# Fitting a minibinder to a methyltransferase domain

The binder covers a run of strands and adjoining loops, with hydrophobic side chains and available backbone edges, on a methyltransferase type 11 domain-containing protein from flowering plants (Mesangiospermae).

Target sequence: MVQSLVISFDVSVSQRLPFFDNTLDIVHSMHVLSNWIPDAMLEFTLYDIYRVLRPGGLFWLDRFFCLGSQLNQTYVPMLDRVGFRNLRWNAGMKLERGIDKNEWYFSALLEKPMT

The starting design is a 92-residue minibinder with two strands and two helices: QKSSKQQLQILKFRTKNGKKKQVLQMMAANKKGQKLEKKIRRIMKKVMRELKIPIVSFENPVDDDDDDDDDFDEDDEEEFEEFLKEILEALQ

Predicted structure:
């Protein structure tokens, strides 16, 4: 049985997710996180995603928009700092647009460690 | 300045061995995000049926064929479908 609930949320104002610690099996970010979010606010949101996941739970970062240079310099370290373990990394989808065609959708499957 | 408002959707289902699973989906709240959401729900519904995961109908009032100019083309749909199958199988 699949049930759905729609709740408005705004990452840019550091709003906490309305779930208890360690309750969710998967969080799927469906094309909503990007380099447009200030780093501090994004890191806050990533920590909050980590909080609501159970140990061994999965974070599916799907279609994270950024420039190619930003991925390894900013966002991979940010995900590591939060505590996520990278289980599977796709190279992302290069969009072949923007200046120098350096725009990407990055996708990853990340894990909240069991301990 | 781009809006970063999102909608949160909780999916609750049971695996083959009866365990309850909860998936949070974060989606854009704007019109472009709503079009993407409809496409992703269509793919989710297809994959869940192929994996024989019990579903309650997703609440889309109209089944529109959205040929649009978003960032999610036909090749991306196939890759997304394959990845989604892998994730949902791991949950079971």
């Amino acid at each position: 049985m699949v049930q759905s609930l729609v709740i408005s949320f705004d990452v840019s104002v550091s709003q906490r997710l309305p779930f208890f610690d360690n309750t969710l099996d998967i969080v799927h970010s469906m094309h909503v996180l990007s380099n447009w979010i200030p780093d501090a606010m994004l890191e806050f949101t990533l920590y909050d995603i980590y909080r609501v996941l159970r140990p061994g739970g999965l974070f599916w970062l799907d279609r994270f928009f950024c420039l190619g240079s930003q991925l390894n310099q900013t966002y991979v370290p940010m995900l590591d700092r939060v505590g996520f373990r990278n289980l599977r990394w796709n190279a992302g989808m290069k969009l072949e647009r923007g200046i120098d065609k350096n725009e990407w959708y990055f996708s990853a499957l990340l894990e909240k460690p069991m301990t | 300045q781009k809006s970063s408002k999102q909608q949160l959707q909780i999916l609750k289902f049971r695996t083959k061995n009866g365990k309850k699973k909860q998936v949070l989906q974060m989606m854009a709240a704007n019109k472009k995000g709503q079009k993407l959401e409809k496409k992703i729900r269509r793919i989710m519904k297809k994959v869940m049926r192929e994996l024989k995961i019990p579903i309650v109908s997703f609440e889309n009032p109209v089944d529109d064929d959205d040929d649009d100019d978003d960032d999610f083309d036909e090749d991306d749909e196939e890759e997304f479908e394959e990845f989604l199958k892998e994730i949902l199988e791991a949950l079971q």

All structures and effects here come from computation, and none from experiment. Each mutant is built on the template, meaning the best design so far, and compared with it.

## Helix 2 and the two strands

With S57E and F80T, the predicted affinity of the binder for the target rises. In helix 2, F80 rests against target H28 and W60, while the smaller T80 has no lasting contact. Loop position 57 goes from no contact to grazing target N90. The binder shifts, and its Q25 gains a hydrogen bond to target H28. Removing the ring may make room for this, but neither mutation is tested alone. This mutant becomes the template.

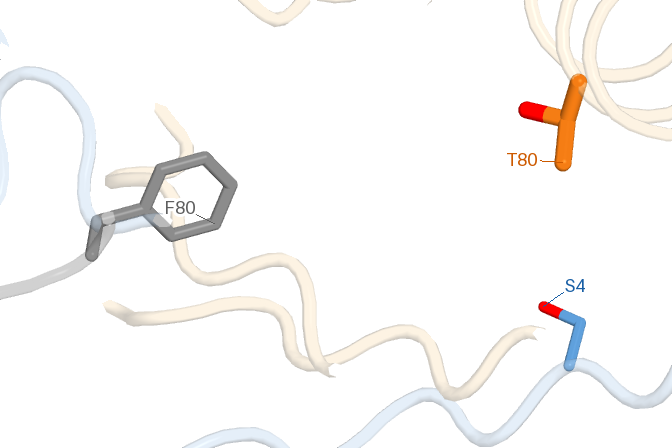
F80T near target S4, with the old binder laid onto the new pose; in close-ups, old side chains are gray, new ones orange and target residues blue. Throughout, dashed lines are the polar contacts of just the one model drawn; the text goes by what most predictions agree on, which may be fewer bonds.

The model says L8V, L24W and P61L together greatly weaken the interface, leaving no reliable placement for the binder. In the template, binder L8 lies against target I7, F9 and L17, binder L24 nestles among target F19, L24 and V27, and P61 makes no contact. Valine may be too short or tryptophan too bulky. The template stays.

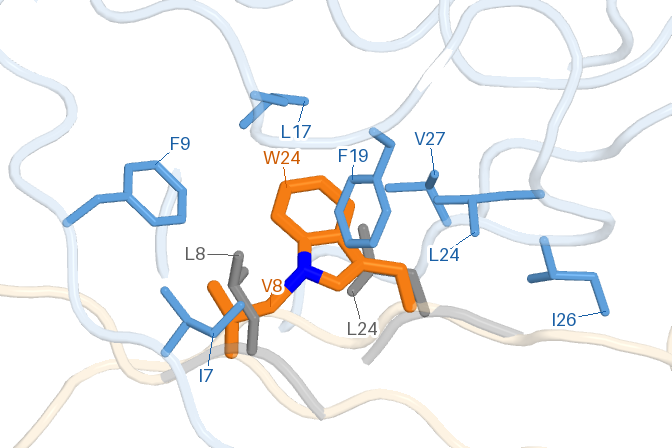
L24W and L8V among target I7, F9, L17, F19, L24 and V27.

Think of L24Y with V62I as a large predicted downgrade to binding. Again no convincing complex forms. Binder V62 only brushes target M93 and L95, so the likelier cause is tyrosine bringing a ring and a hydroxyl into the hydrophobic site that held leucine. Both mutations are dropped.

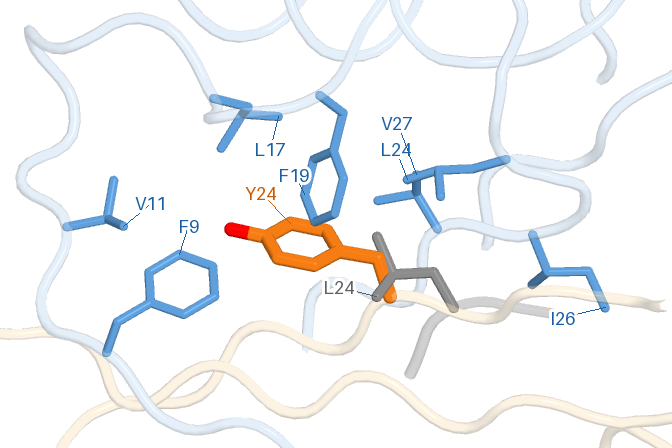
L24Y beside target L17, F19, L24 and V27.

Swapped into the template, L91M does not appreciably alter predicted binding. Neither leucine nor methionine at this end of helix 2 keeps a contact with the target in this pose, which probably explains the indifference. Leucine stays.

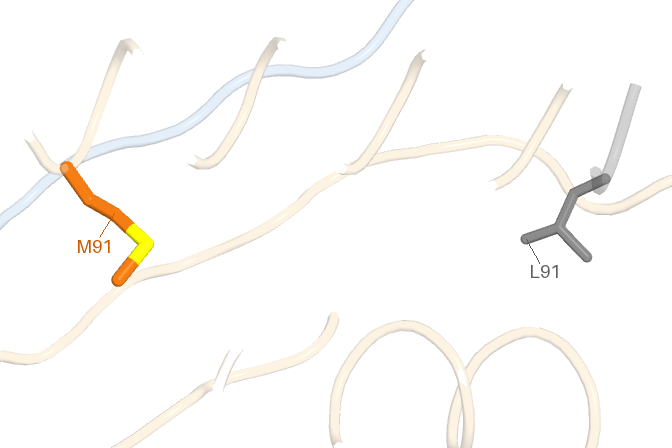
L91M, with the old binder laid onto the new pose and no target residue close enough to draw.

## Strand 2 and the acidic end of helix 2

Once Q22L is introduced, the design becomes a much tighter binder in the model. Both side chains lie against target L24, and the backbone hydrogen bonds to target D25 and I26 persist. Leucine plausibly suits that hydrophobic neighbor better than a polar amide does. The binder also resettles: its Q25 moves from target H28 to M30, and its L36 reaches target M30 and R63. This is the new template.

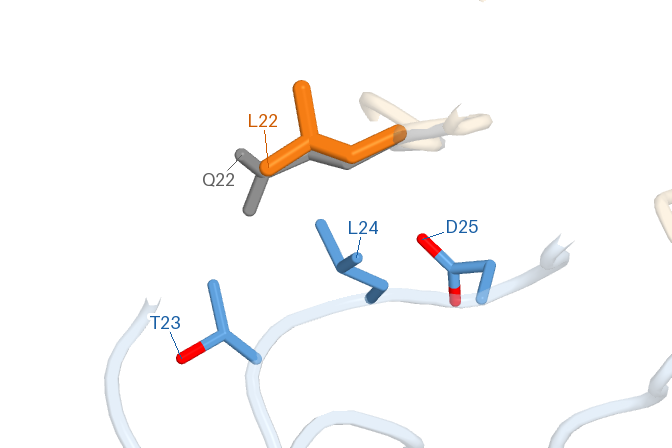
Q22L beside target T23, L24 and D25.

With D76E, predicted affinity stays about where it was. Binder D76 forms a salt bridge with target R63, whereas the longer glutamate leans on target M93 instead. The trade appears roughly even, and the template keeps aspartate.

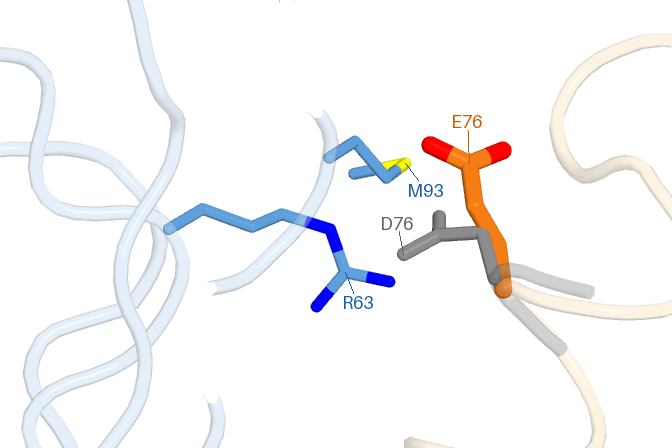
D76E with target R63 and M93.

The model says L24N with M26F severely weakens the interface, and it finds no dependable pose. In the template, these positions pair strand 2 with the backbone of target I26, H28 and M30. Binder L24 sits among target L17, F19, L24 and V27, and binder M26 meets target F9. Burying an amide could be costly, as could replacing a flexible chain with a rigid ring. Neither is kept.

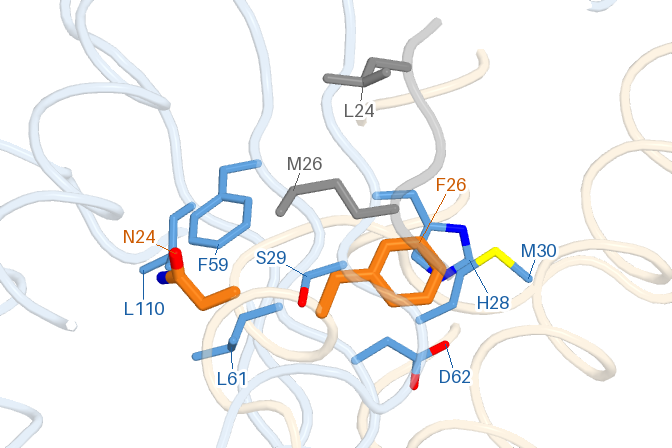
M26F and L24N laid onto the earlier pose, with target H28, S29, M30 and F59.

Think of Q25S as a major downgrade to predicted binding. Binder Q25 stretches across to target M30, while serine only skims target H28. Binder L36 also loses target R63, and binder Q6 loses target F9. This position seems to need more reach than serine offers, so glutamine stays.

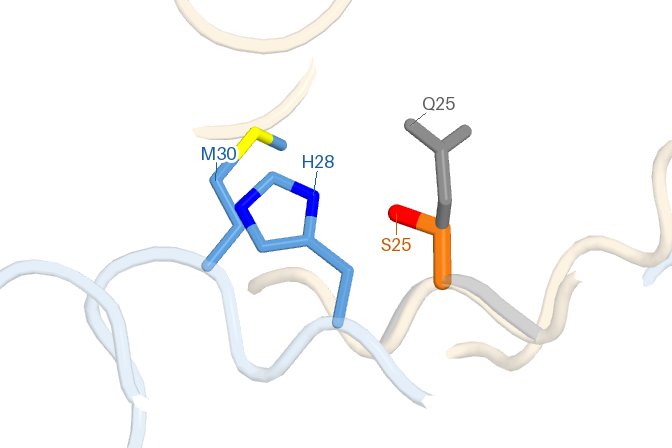
Q25S with target H28 and M30.

## Around target I26 and F9

Swapped into the template, V23L and L91M sharply impair predicted binding, and the binder has no credible pose. Binder V23 and L91 both touch target I26 in the current template. Valine favors strands and leucine has a different shape, so shared packing may be upset, though this mutant cannot separate the mutations. It is set aside.

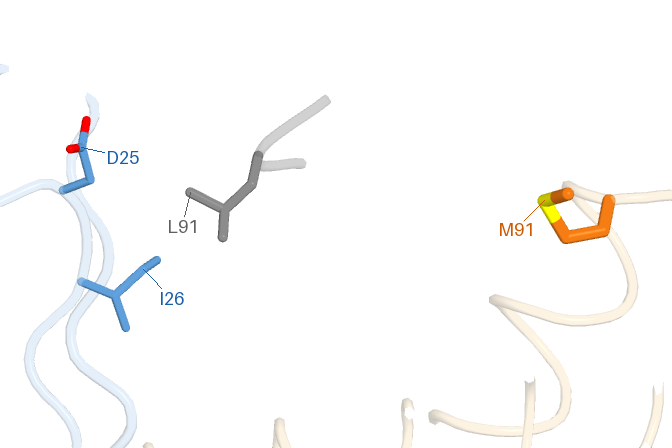
L91M laid onto the earlier pose, with target D25 and I26.

Once L91M is introduced alone, the design becomes a far weaker binder in the model. Methionine fails to hold leucine's contact with target I26, the binder moves, and its Q25 and L36 come off target M30. The same mutation was neutral when position 91 touched nothing, suggesting that branched leucine matters once the pose brings it against the target. The template is unchanged.

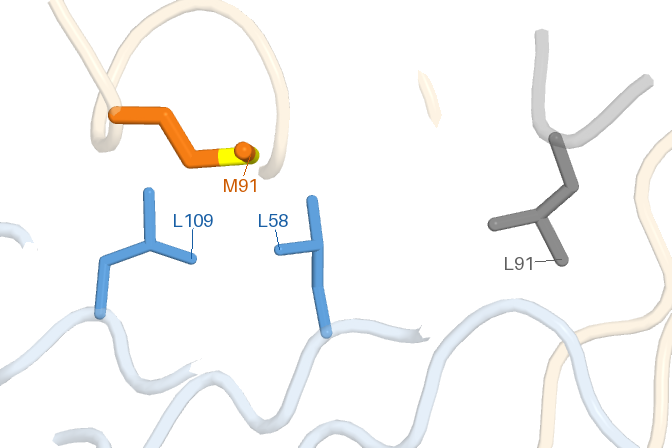
L91M near target L58 and L109, with the old binder laid onto the new pose.

With K5Q and D75E, predicted affinity falls steeply. Binder position 5 just grazes target F9 before and after, and position 75 makes no lasting contact. Binder Q6 loses target F9 while binder I10 gains a backbone hydrogen bond to target L5. These contacts do not explain so large a drop. Neither mutation is carried forward.

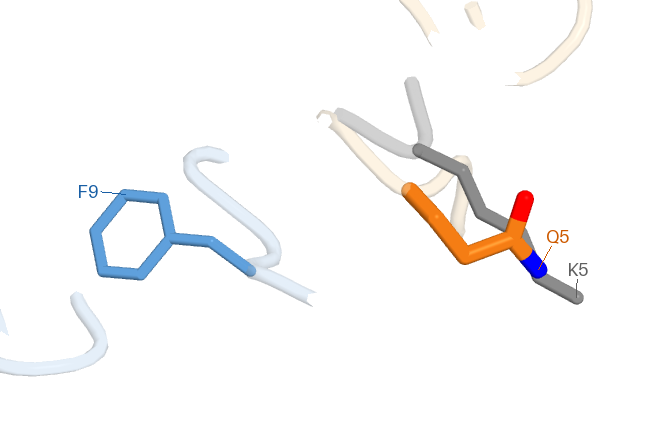
K5Q beside target F9.

## The tip of strand 2 and neighboring strand 1

The model says M27F, A28P and D76E together strengthen the interface. Binder F27 covers target M30, as methionine did. Where A28 hardly reached target V32, P28 fits against both H31 and V32, and its ring may steady the end of the strand. E76 gives up the salt bridge to target R63. Binder Q25 trades target M30 for a hydrogen bond to H28, and binder K32 gains one to target H31. D76E was neutral alone, which points toward the other two without singling out either. All three enter the template.

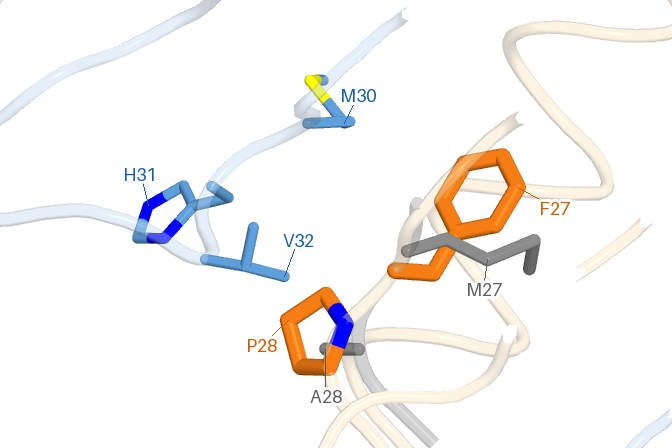
A28P and M27F against target M30, H31 and V32.

Think of Q9S, A29V and I87F as a heavy predicted loss for binding, with no trustworthy pose. In the template, binder Q9 touches target V6, binder A29 brushes target D10, and binder I87 is wedged among target I26, W60 and L109. Phenylalanine may overfill that space, but the other mutations could contribute. All are discarded.

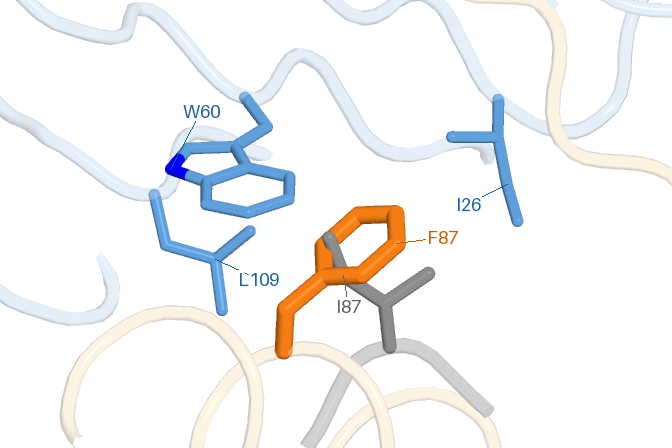
I87F among target I26, W60 and L109.

Swapped into the template, K2P and Q6V badly impair predicted binding, leaving the binder's position unresolved. Binder K2 has no stable contact, while Q6 meets target V11 through both its side chain and a backbone hydrogen bond. A shorter, branched valine might disturb that fit, though proline could also reshape the chain's start. The template stays.

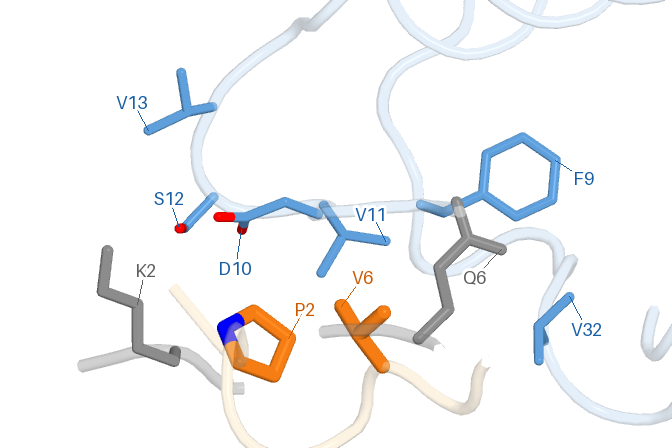
Q6V and K2P near target F9, D10, V11, S12 and V13.

Once Q6N, F27R and R41E are introduced, the modelled binder becomes much weaker. Binder N6 pairs with the backbone of target F9 instead of V11 and touches target V32, suggesting that strand 1 slips. R27 still lies on target M30 but brings charge to a hydrophobic contact, and binder K32 loses target H31. Position 41 makes no contact either way. The causes cannot be separated, and none of the mutations is kept.

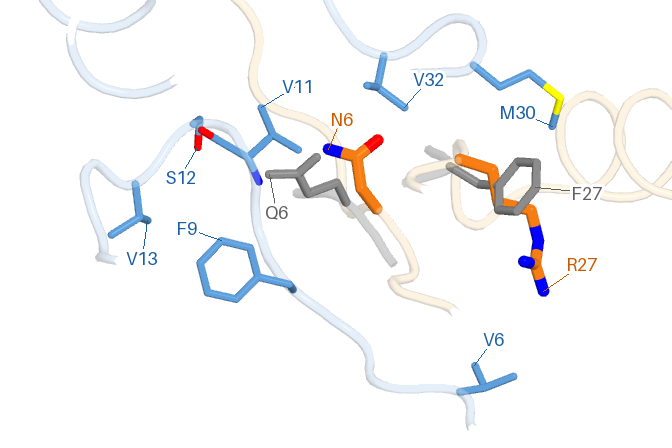
Q6N and F27R with target F9, V11, M30 and V32.

## Along helix 2 and the strand edges

With E86L, predicted affinity is essentially unchanged. Binder E86 forms a salt bridge with target R88 and touches target L109, while leucine simply rests against both. Hydrophobic contact may offset the lost charge pair. Glutamate remains.

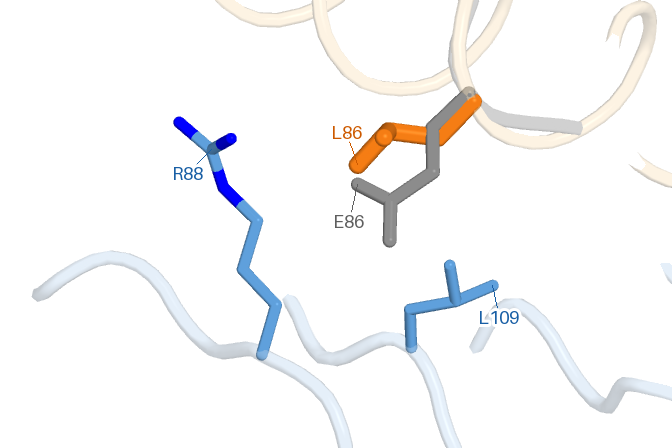
E86L with target R88 and L109.

The model says L24S with E79N drastically weakens the interface, yielding no reliable complex. Serine is too small to fill binder L24's place among target L17, F19, L24 and V27, and the shorter N79 may miss the hydrogen bond that E79 makes to target N90. Either could matter, though every mutant replacing binder L24 has lost its pose. The template holds.

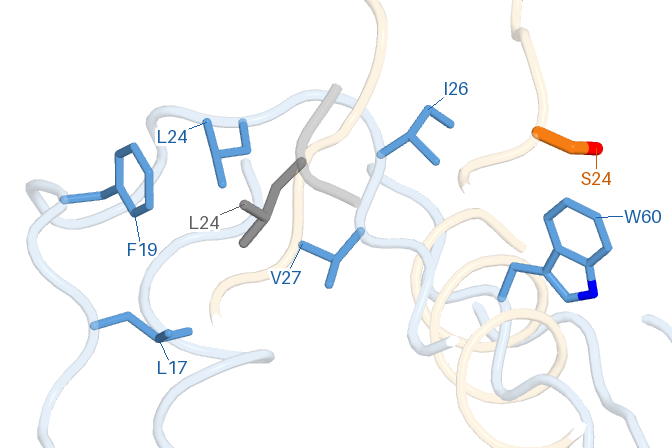
L24S laid onto the earlier pose, with target L17, F19, L24 and V27.

Think of K12E as neutral for predicted binding. Binder K12 skims target M1, Q3 and L5, and glutamate likewise skims target V2 and Q3. With no salt bridge at stake, reversing the charge seems to matter little. Lysine stays.

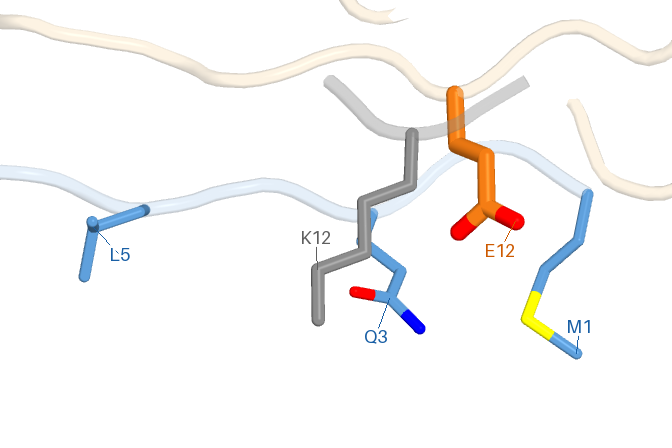
K12E near target M1, Q3 and L5.

Swapped into the template, F58S and E76Y leave predicted binding about the same. Binder position 58 gives up a faint touch on target S4. Y76 lies against target R63 and M93, where glutamate only grazed R63, but binder K32 loses target H31. Gains and losses may cancel, and the mutant is not adopted.

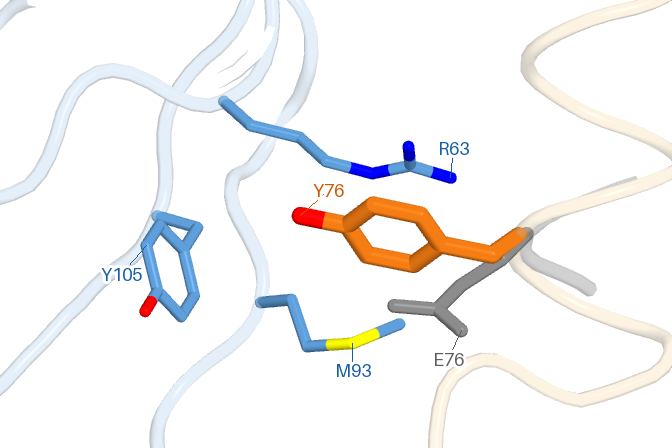
E76Y with target R63, M93 and Y105.

## What this surface asks of a binder

The best design carries Q22L, M27F, A28P, S57E, D76E and F80T, and is predicted to bind far better than the start, with a confidently modelled interface.

Final sequence: QKSSKQQLQILKFRTKNGKKKLVLQMFPANKKGQKLEKKIRRIMKKVMRELKIPIVEFENPVDDDDDDDDDFDEDEEEETEEFLKEILEALQ

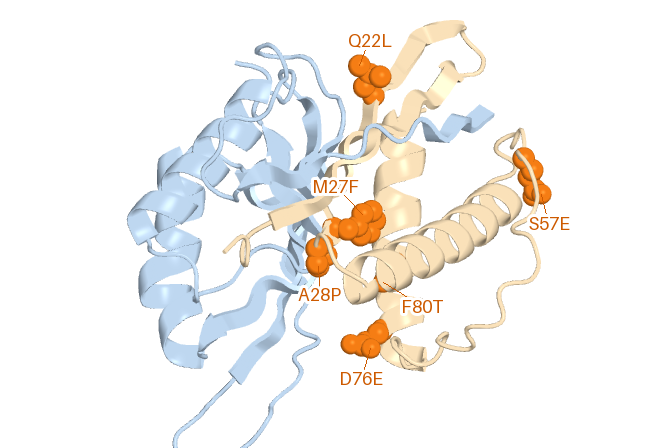
The final complex, with the target pale blue, the binder pale orange and side chains that differ from the start as orange spheres.

The predictions favor a binder whose strand 2 pairs with the target's backbone from D25 to M30. Along it they prefer leucine at 22 against target L24, and glutamine over serine at 25. Leucine at 24 appears to anchor the strand among target L17, F19, L24 and V27, although its replacements always came with other mutations. F27 and P28 are favored as a pair over target M30, H31 and V32.

In helix 2, the modelled interface puts hydrophobic F83, L84 and I87 on target W60, and branched L91 on target I26. Small T80 is favored in company with E57. Binder positions 12, 76 and 86 look tolerant, and the salt bridges from 76 and 86 appear dispensable.

The predictions argue against aromatic or polar residues at binder position 24, serine at 25, and methionine at 91 when that position meets the target. More tentatively, they discourage shortening binder Q6 or enlarging binder I87.